Interviewer: How does a nanobody grip a largely helical surface where greasy side chains lie among charged ones? Covering the first risks cutting the second off from water. The target is ribonuclease VapC from Verrucomicrobiota.

Target sequence: MTSWNSSPERRSRGKCRIANSWVVLCRKKAGVPSSANTRAAPTWSRLCSSSGAKTVREKTVSWLDSSAVLTLLYGEAGMDIVRELLEQSERDRGAVYLSAVTLTEVVSSLSRTHGESVARDELQVVLSLPAQIESASLSQCAEAGWLRSRHRLSTADAIIAAQAMAAGAELVHKDPEFESVLGLRQRALPYKTRRALKR

Starting nanobody: QVQLQESGGGLVQAGGSLRLSCAASGSIFHLLDMGWYRQAPGKQRELVAHSTSTGSTNYADSVKGRFTISRDNAKNTVYLQMNSLKPEDTAVYYCNAALSFGSSRRFAYWGQGTQVTVSS

Structure prediction before any mutation:
Amino acid sequence: MTSWNSSPERRSRGKCRIANSWVVLCRKKAGVPSSANTRAAPTWSRLCSSSGAKTVREKTVSWLDSSAVLTLLYGEAGMDIVRELLEQSERDRGAVYLSAVTLTEVVSSLSRTHGESVARDELQVVLSLPAQIESASLSQCAEAGWLRSRHRLSTADAIIAAQAMAAGAELVHKDPEFESVLGLRQRALPYKTRRALKR
Amino acid sequence: QVQLQESGGGLVQAGGSLRLSCAASGSIFHLLDMGWYRQAPGKQRELVAHSTSTGSTNYADSVKGRFTISRDNAKNTVYLQMNSLKPEDTAVYYCNAALSFGSSRRFAYWGQGTQVTVSS
């Protein structure tokens, strides 16, 4: 029976699922123009079985909540986790996303704590991160409404959660509001260093 | 943008020492790779010393053993301790801050420079 994961997000340019550093040859063999072989994508099982000794690693897909982005910008406990995810994304060992709504929250937080000039400059830092910034779709906004009806989430947090769920991503956050949301894949950042956690 | 302010330059006799300081504005100093560059008249700017945000350091061969880069994240400041100074160390010294992920440099910020003059 053919595999029904035939429409994986991992597009067939570089049709092998092996991590970039591991399958450079598979990517380089895409000498066919990209428009020439796209619609009737071959099944991954046919391509991977011909190179059966190679292993394709699944990329980590992470969604950064606004609290995770602020953790990075402020240098708070947990920043090393966020930095490592971004490093992996730069090396094609994972993918990192954040919501356009996060820009609203970051700009407002930085403006309050550091003034508008710093907020303007550090917004450019956020826009330059090795991360994809996504607008919410109409359906994601509606789903955020259902999440708010079932959980105590702000509108921004509900939209971010809906986007992360739609992407199949792990939500990285430092916000206890998310902890009650069952079915949301999530990773809570530490609130303090390990020495401080004794208390 | 990150603003960098150098200080500590001046005139010193050969064999002497100076310590340069570079203070950075903003909240992201802990993410920045910090470096000192110098430019002598008629020459291209060259790297002197580099400190990654994680604490790794690197030096130009011409200054190894004589110069030490260090940083104080609490003060958003990077230092260059310059010992056993030579006339060929005479240059304008520039602080540089860069935001990088992997080998990709996303931004670089430069200070205005501070003059170091070593008399024989």

Designer: It has to combine packing with polar partners. Every structure and binding outcome here is computed, not measured. Numbering runs sequentially along each chain, without an antibody scheme. The binder's CDR1 loop meets target L72 to G75, M79, H114 and E122, while CDR3 covers R83 to E90 and Q124 to P130.

Interviewer: The first trial changes the binder's H to M at position 30 and F to S at position 107. How does it rank?

Designer: Far below the start, by prediction. H30 in CDR1 hydrogen-bonds to the backbone of target L72 and G75, and F107 in CDR3 rests against Q124, V125 and S128. Methionine cannot donate such bonds and serine offers little nonpolar surface, so either could hurt. The variant has no reliable modelled placement.

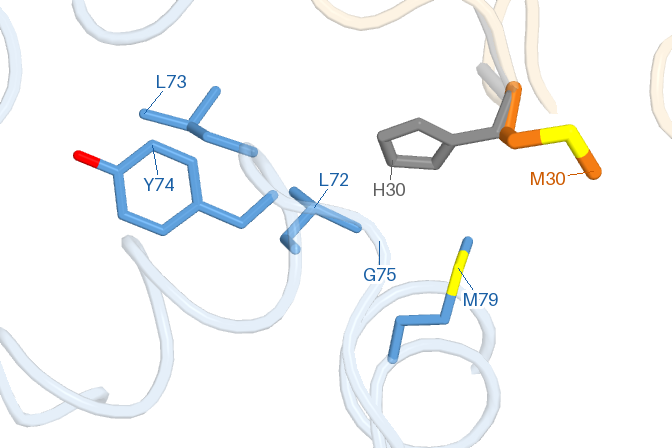
H to M at position 30, overlaid on the earlier pose near target L72, G75 and M79, with the old side chain gray, the new orange and target residues blue. Dashes in these pictures mark polar contacts in a single prediction; the text follows the consensus of the predictions, so the two can differ.

Interviewer: Evaluate G to S at position 26 with F to I at position 101.

Designer: It probably underperforms the start. F101 in CDR3 spans target L86, E87, E90, L129 and P130, whereas isoleucine reaches only L86 and P130, suggesting the broad ring fits better. Binder position 26 also loses its faint contact with V118 and E122, and the binder moves, costing its S27 hydrogen bonds.

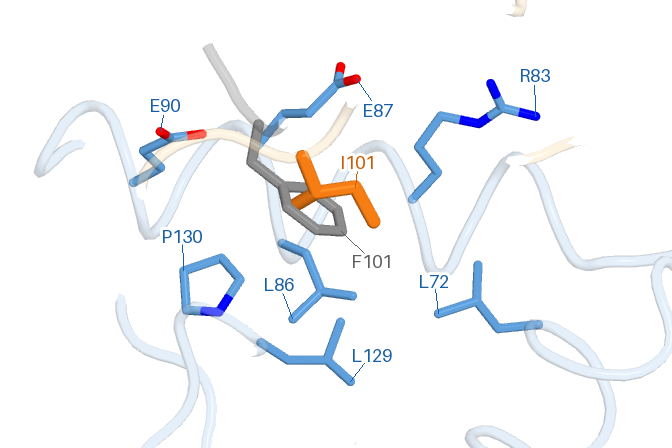
F to I at position 101, among target L86, E87, E90, L129 and P130.

Interviewer: What is your verdict on L to F at position 31 with F to N at position 101?

Designer: Strongly unfavourable; predicted binding drops, with no dependable pose. L31 in CDR1 sits against target L72, where a ring may be too bulky. Small, polar asparagine is also an unlikely replacement for F101 against the target's leucines and proline.

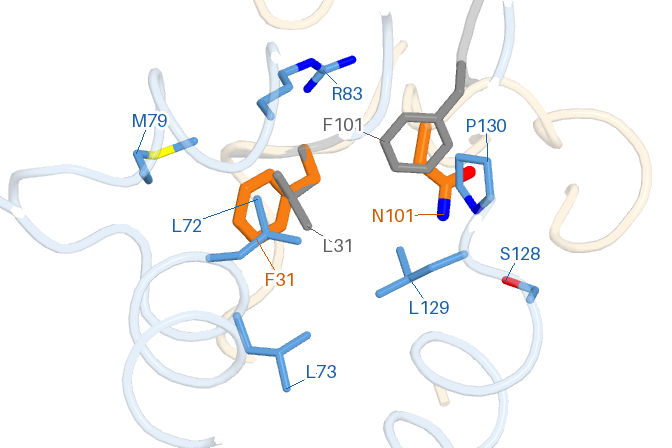
L to F at position 31 and F to N at position 101, overlaid on the earlier pose near target L72, R83 and P130.

Interviewer: Where does S to A at position 27 with F to L at position 101 rank?

Designer: Far below the start in the predictions. Alanine lacks the hydroxyl through which S27 bonds to target E122 and the L73 backbone, and leucine keeps the greasiness of F101 without its flat face. Either loss could matter, but the new contacts are uncertain.

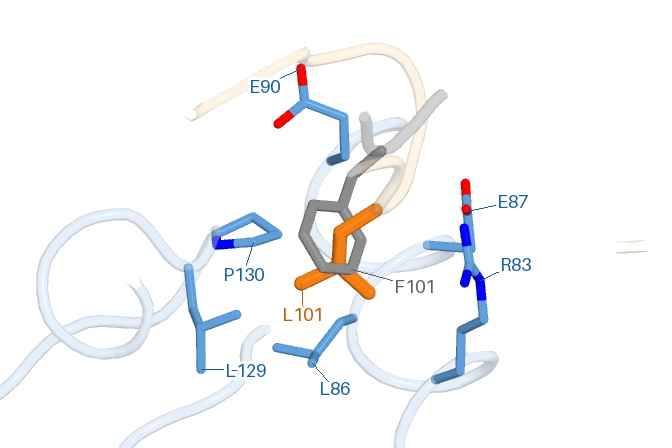
F to L at position 101, overlaid on the earlier pose near target L86, E90 and P130.

Interviewer: How do G to S at position 26 and I to K at position 28 affect the binder?

Designer: It probably underperforms the start badly. I28 in CDR1 leans on target E122, so lysine might seem a natural partner, yet no convincing pose emerges. Perhaps a charge is poorly accommodated so near target L73 and V125, or the loop needs the flexibility of G26.

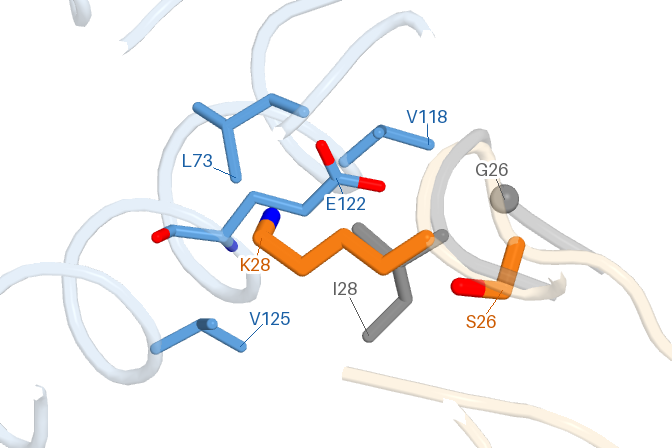
G to S at position 26 and I to K at position 28, overlaid on the earlier pose near target L73, V118, E122 and V125.

Interviewer: Your verdict on S to G at position 27 with S to E at position 100?

Designer: Very unfavourable; expected binding falls and the pose is unresolved. Glycine removes the bonding hydroxyl of S27. S100 in CDR3 holds target R83 through its backbone, so an acidic side chain need not help, and it might be repelled by target E87.

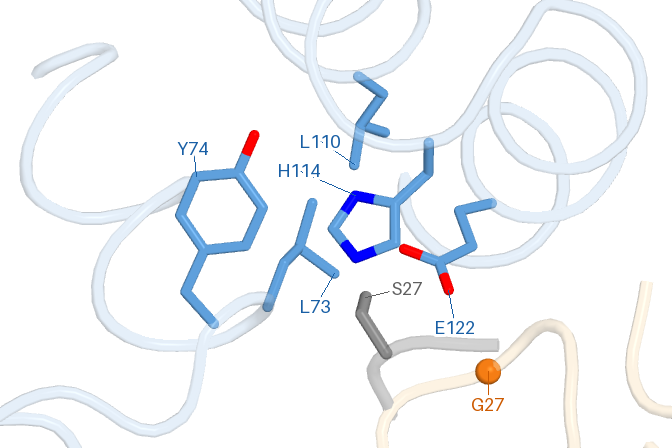
S to G at position 27, overlaid on the earlier pose near target L73, H114 and E122.

Interviewer: How would you rank H to N at position 30 with S to V at position 104?

Designer: Below the start, as modelled. Valine in CDR3 settles against target E90, which serine only grazes. But asparagine merely skims the stretch where H30 bonds to the backbone and nestles against Y74, G75 and M79, and the binder shifts. Polarity alone seems not to replace the ring.

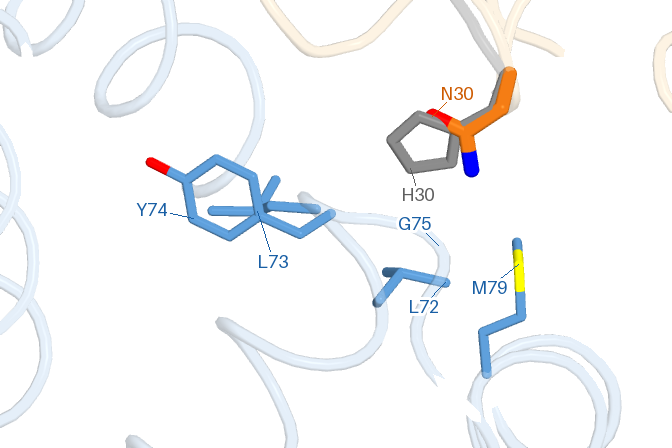
H to N at position 30 near target L72, G75 and M79, with the old binder overlaid on the new pose.

Interviewer: Evaluate H to T at position 30 with S to K at position 104.

Designer: It likely underperforms the start. Lysine lies against target E90 without forming a salt bridge, and a shift brings binder I28 onto L73. Threonine, however, loses the hydrogen bonds and close packing of H30, plausibly because it is too short.

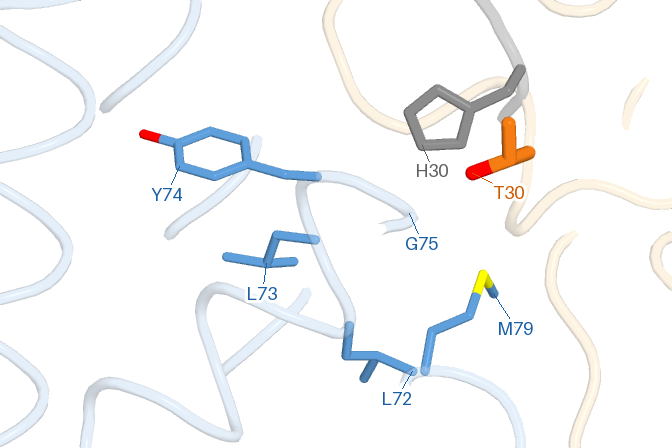
H to T at position 30, beside target Y74, G75 and M79.

Interviewer: What verdict goes to S to N at position 27 with F to R at position 107?

Designer: Unfavourable; computed binding goes down. Asparagine keeps none of the S27 hydrogen bonds, and arginine only brushes target Q124, giving up the packing of F107 on V125 and S128. The binder moves, and its CDR3 backbone loses bonds to R83 and E87, so the disturbance spreads beyond the substitutions.

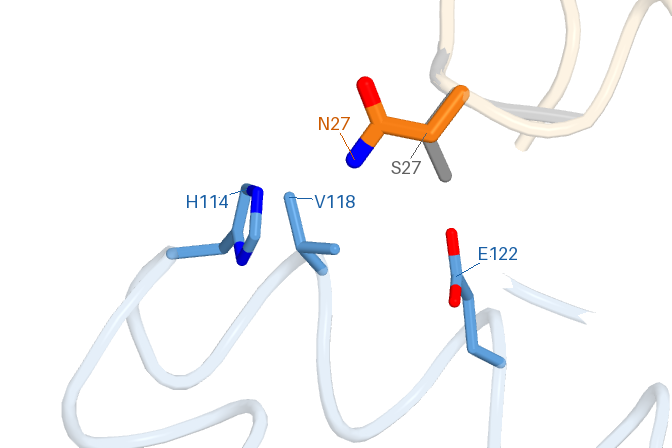
S to N at position 27 near target H114, V118 and E122, with the old binder overlaid on the new pose.

Interviewer: Where do you place S to T at position 100 with R to V at position 105?

Designer: Above the start, by prediction, so both carry forward in the best design so far. T100 keeps the backbone bond to target R83, and neither residue at CDR3 position 105 makes lasting contact. In the shifted pose, binder I28 gains V125 and H30 bonds to the L73 backbone, while S27 loses bonds and H30 leaves Y74. These trades do not clearly explain the gain.

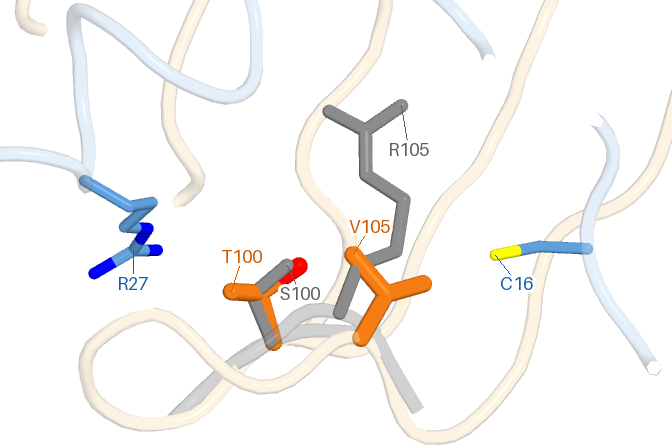
S to T at position 100 and R to V at position 105, with target C16 and R27 and the old binder overlaid on the new pose.

Interviewer: On that design, evaluate I to T at position 28 with A to R at position 108.

Designer: It probably outperforms the best design so far, and both substitutions stay. Threonine, branched like isoleucine, keeps contact with target E122 and V125, adds L73, and bonds to E122 through its backbone. Binder S27 regains its own backbone bond to E122, though H30 loses its bond to L73. Position 108 in CDR3 has no stable contact before or after, but arginine could complement this acidic site from a distance, so the credit is unassigned.

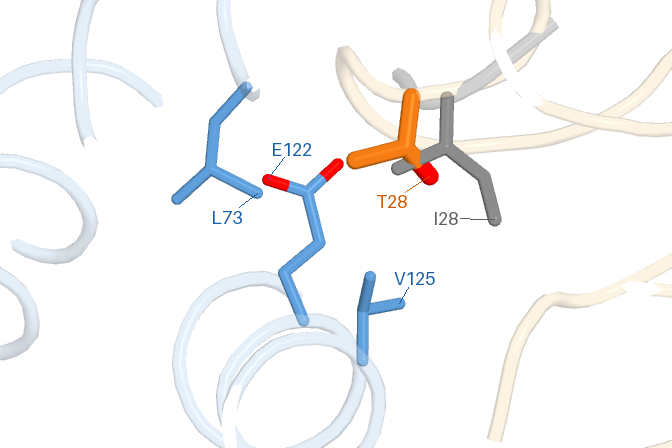
I to T at position 28, beside target L73, E122 and V125.

Interviewer: Your verdict on H to S at position 30 with S to R at position 104?

Designer: Strongly unfavourable; predicted binding falls well below the best design so far. Arginine adds a salt bridge to the existing contact with target E90, but serine forfeits the H30 hydrogen bonds and scarcely reaches G75 and M79. The new charge pair apparently cannot repay that loss.

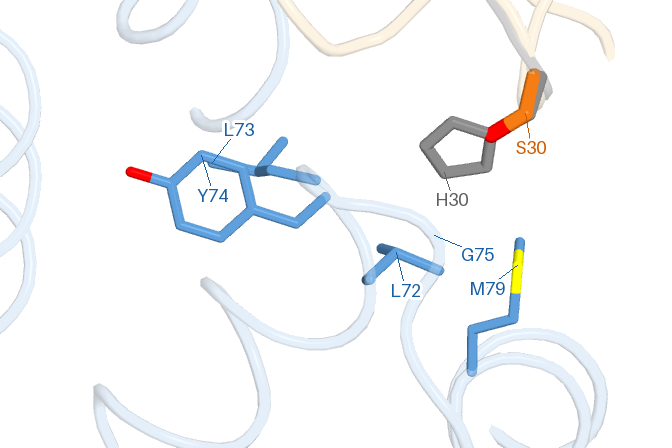
H to S at position 30, beside target L72, G75 and M79.

Interviewer: How does S to H at position 27 with F to I at position 107 rank?

Designer: Above the best design so far in the predictions, and it takes over. Histidine gives up serine's bond to the target L73 backbone but keeps those to E122, adds one to H114, and fits against Y74, H114 and E122. Its ring seems to supply packing and polarity together. Isoleucine preserves the contacts of F107 with V125 and S128. Binder T28 loses L73 and its backbone bond to E122, and S104 leaves E90.

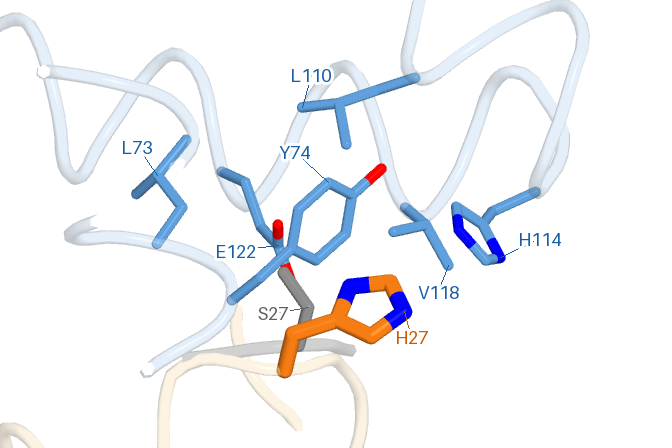
S to H at position 27, beside target Y74, H114 and E122.

Interviewer: Evaluate H to S at position 27 with T to I at position 28.

Designer: It probably underperforms the best design so far. Both are returns to starting residues. Isoleucine touches target E122 and V125 just as threonine does, while serine recovers the L73 bond but loses Y74 and H114. That points toward H27 mattering, without isolating it.

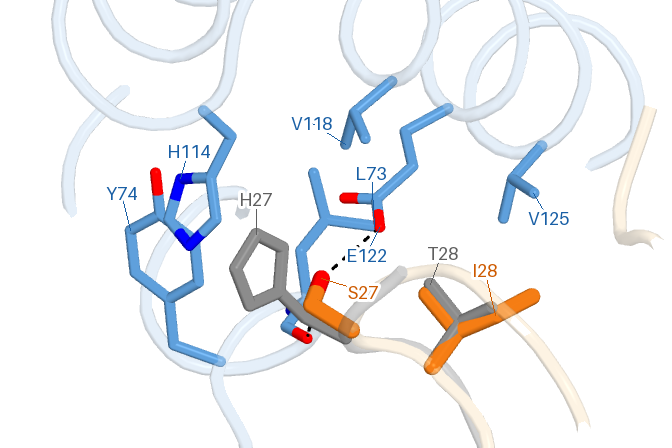
H to S at position 27 and T to I at position 28, near target Y74, H114, E122 and V125.

Interviewer: What verdict would you give G to E at position 102 with I to P at position 107?

Designer: Very unfavourable; modelled binding drops, with no trustworthy placement. The backbone of binder G102 bonds to target E87, so glutamate would put like charges together and restrict the turn. Proline could distort CDR3 where I107 meets V125 and S128.

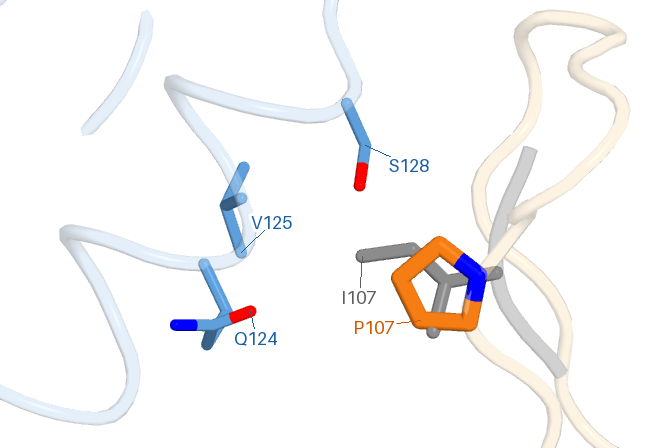
I to P at position 107, overlaid on the earlier pose near target Q124, V125 and S128.

Interviewer: How does L to S at position 31 with F to I at position 101 rank?

Designer: Far below the best design so far, as computed. Serine loses both the packing of L31 on target L72 and its backbone bond to R83. The binder adopts a different pose, with isoleucine touching L72, L86 and P130 but missing R83, E87, E90 and L129, which F101 covers. Shrinking both side chains may leave this patch underfilled.

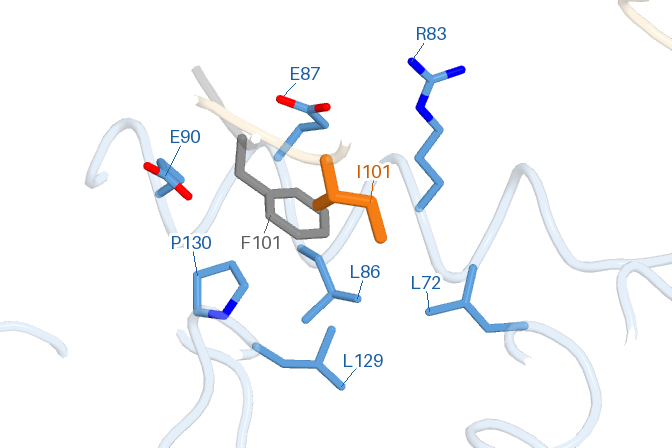
F to I at position 101, among target L72, R83, L86 and P130.

Interviewer: Which design is best overall?

Designer: The one carrying H27, T28, T100, V105, I107 and R108. It is predicted to bind far better than the start, with a confidently modelled interface.

Final sequence: QVQLQESGGGLVQAGGSLRLSCAASGHTFHLLDMGWYRQAPGKQRELVAHSTSTGSTNYADSVKGRFTISRDNAKNTVYLQMNSLKPEDTAVYYCNAALTFGSSVRIRYWGQGTQVTVSS

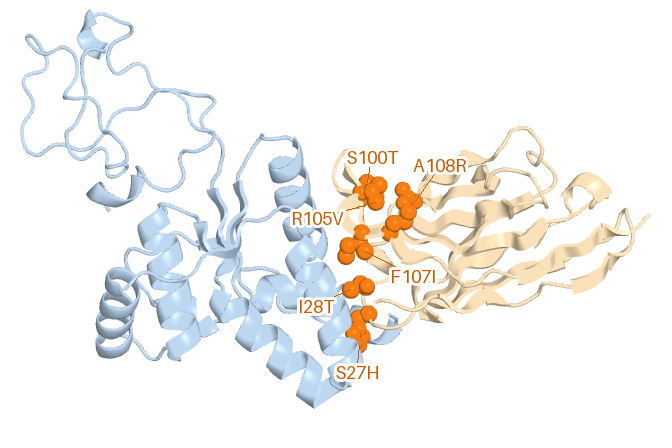
The whole final complex, with the target pale blue, the binder pale orange and side chains that differ from the start as orange spheres.

Interviewer: What does this target want from a binder?

Designer: In CDR1, the predictions favour rings that both pack and hydrogen-bond: H27 against target Y74, H114 and E122, and H30 against M79 and the backbone of L72 and G75. Beside them, they favour an uncharged, branched residue at position 28 and leucine at 31.

In CDR3, they favour the broad ring of F101 over target L86, L129 and P130, and a hydrophobic side chain at 107, not necessarily aromatic, over V125. Target charges find partners in binder R106, which pairs with E90, and in the backbones of T100, G102 and framework Q1, which bond to R83, E87 and D121 respectively.

They disfavour replacing H30 or F101, putting charges at 28, 100 or 102, and serine, arginine or proline at 107. Extra contact with target E90 from position 104 never rescues a variant lacking H30. Because the substitutions come in pairs, each single-position preference remains an inference.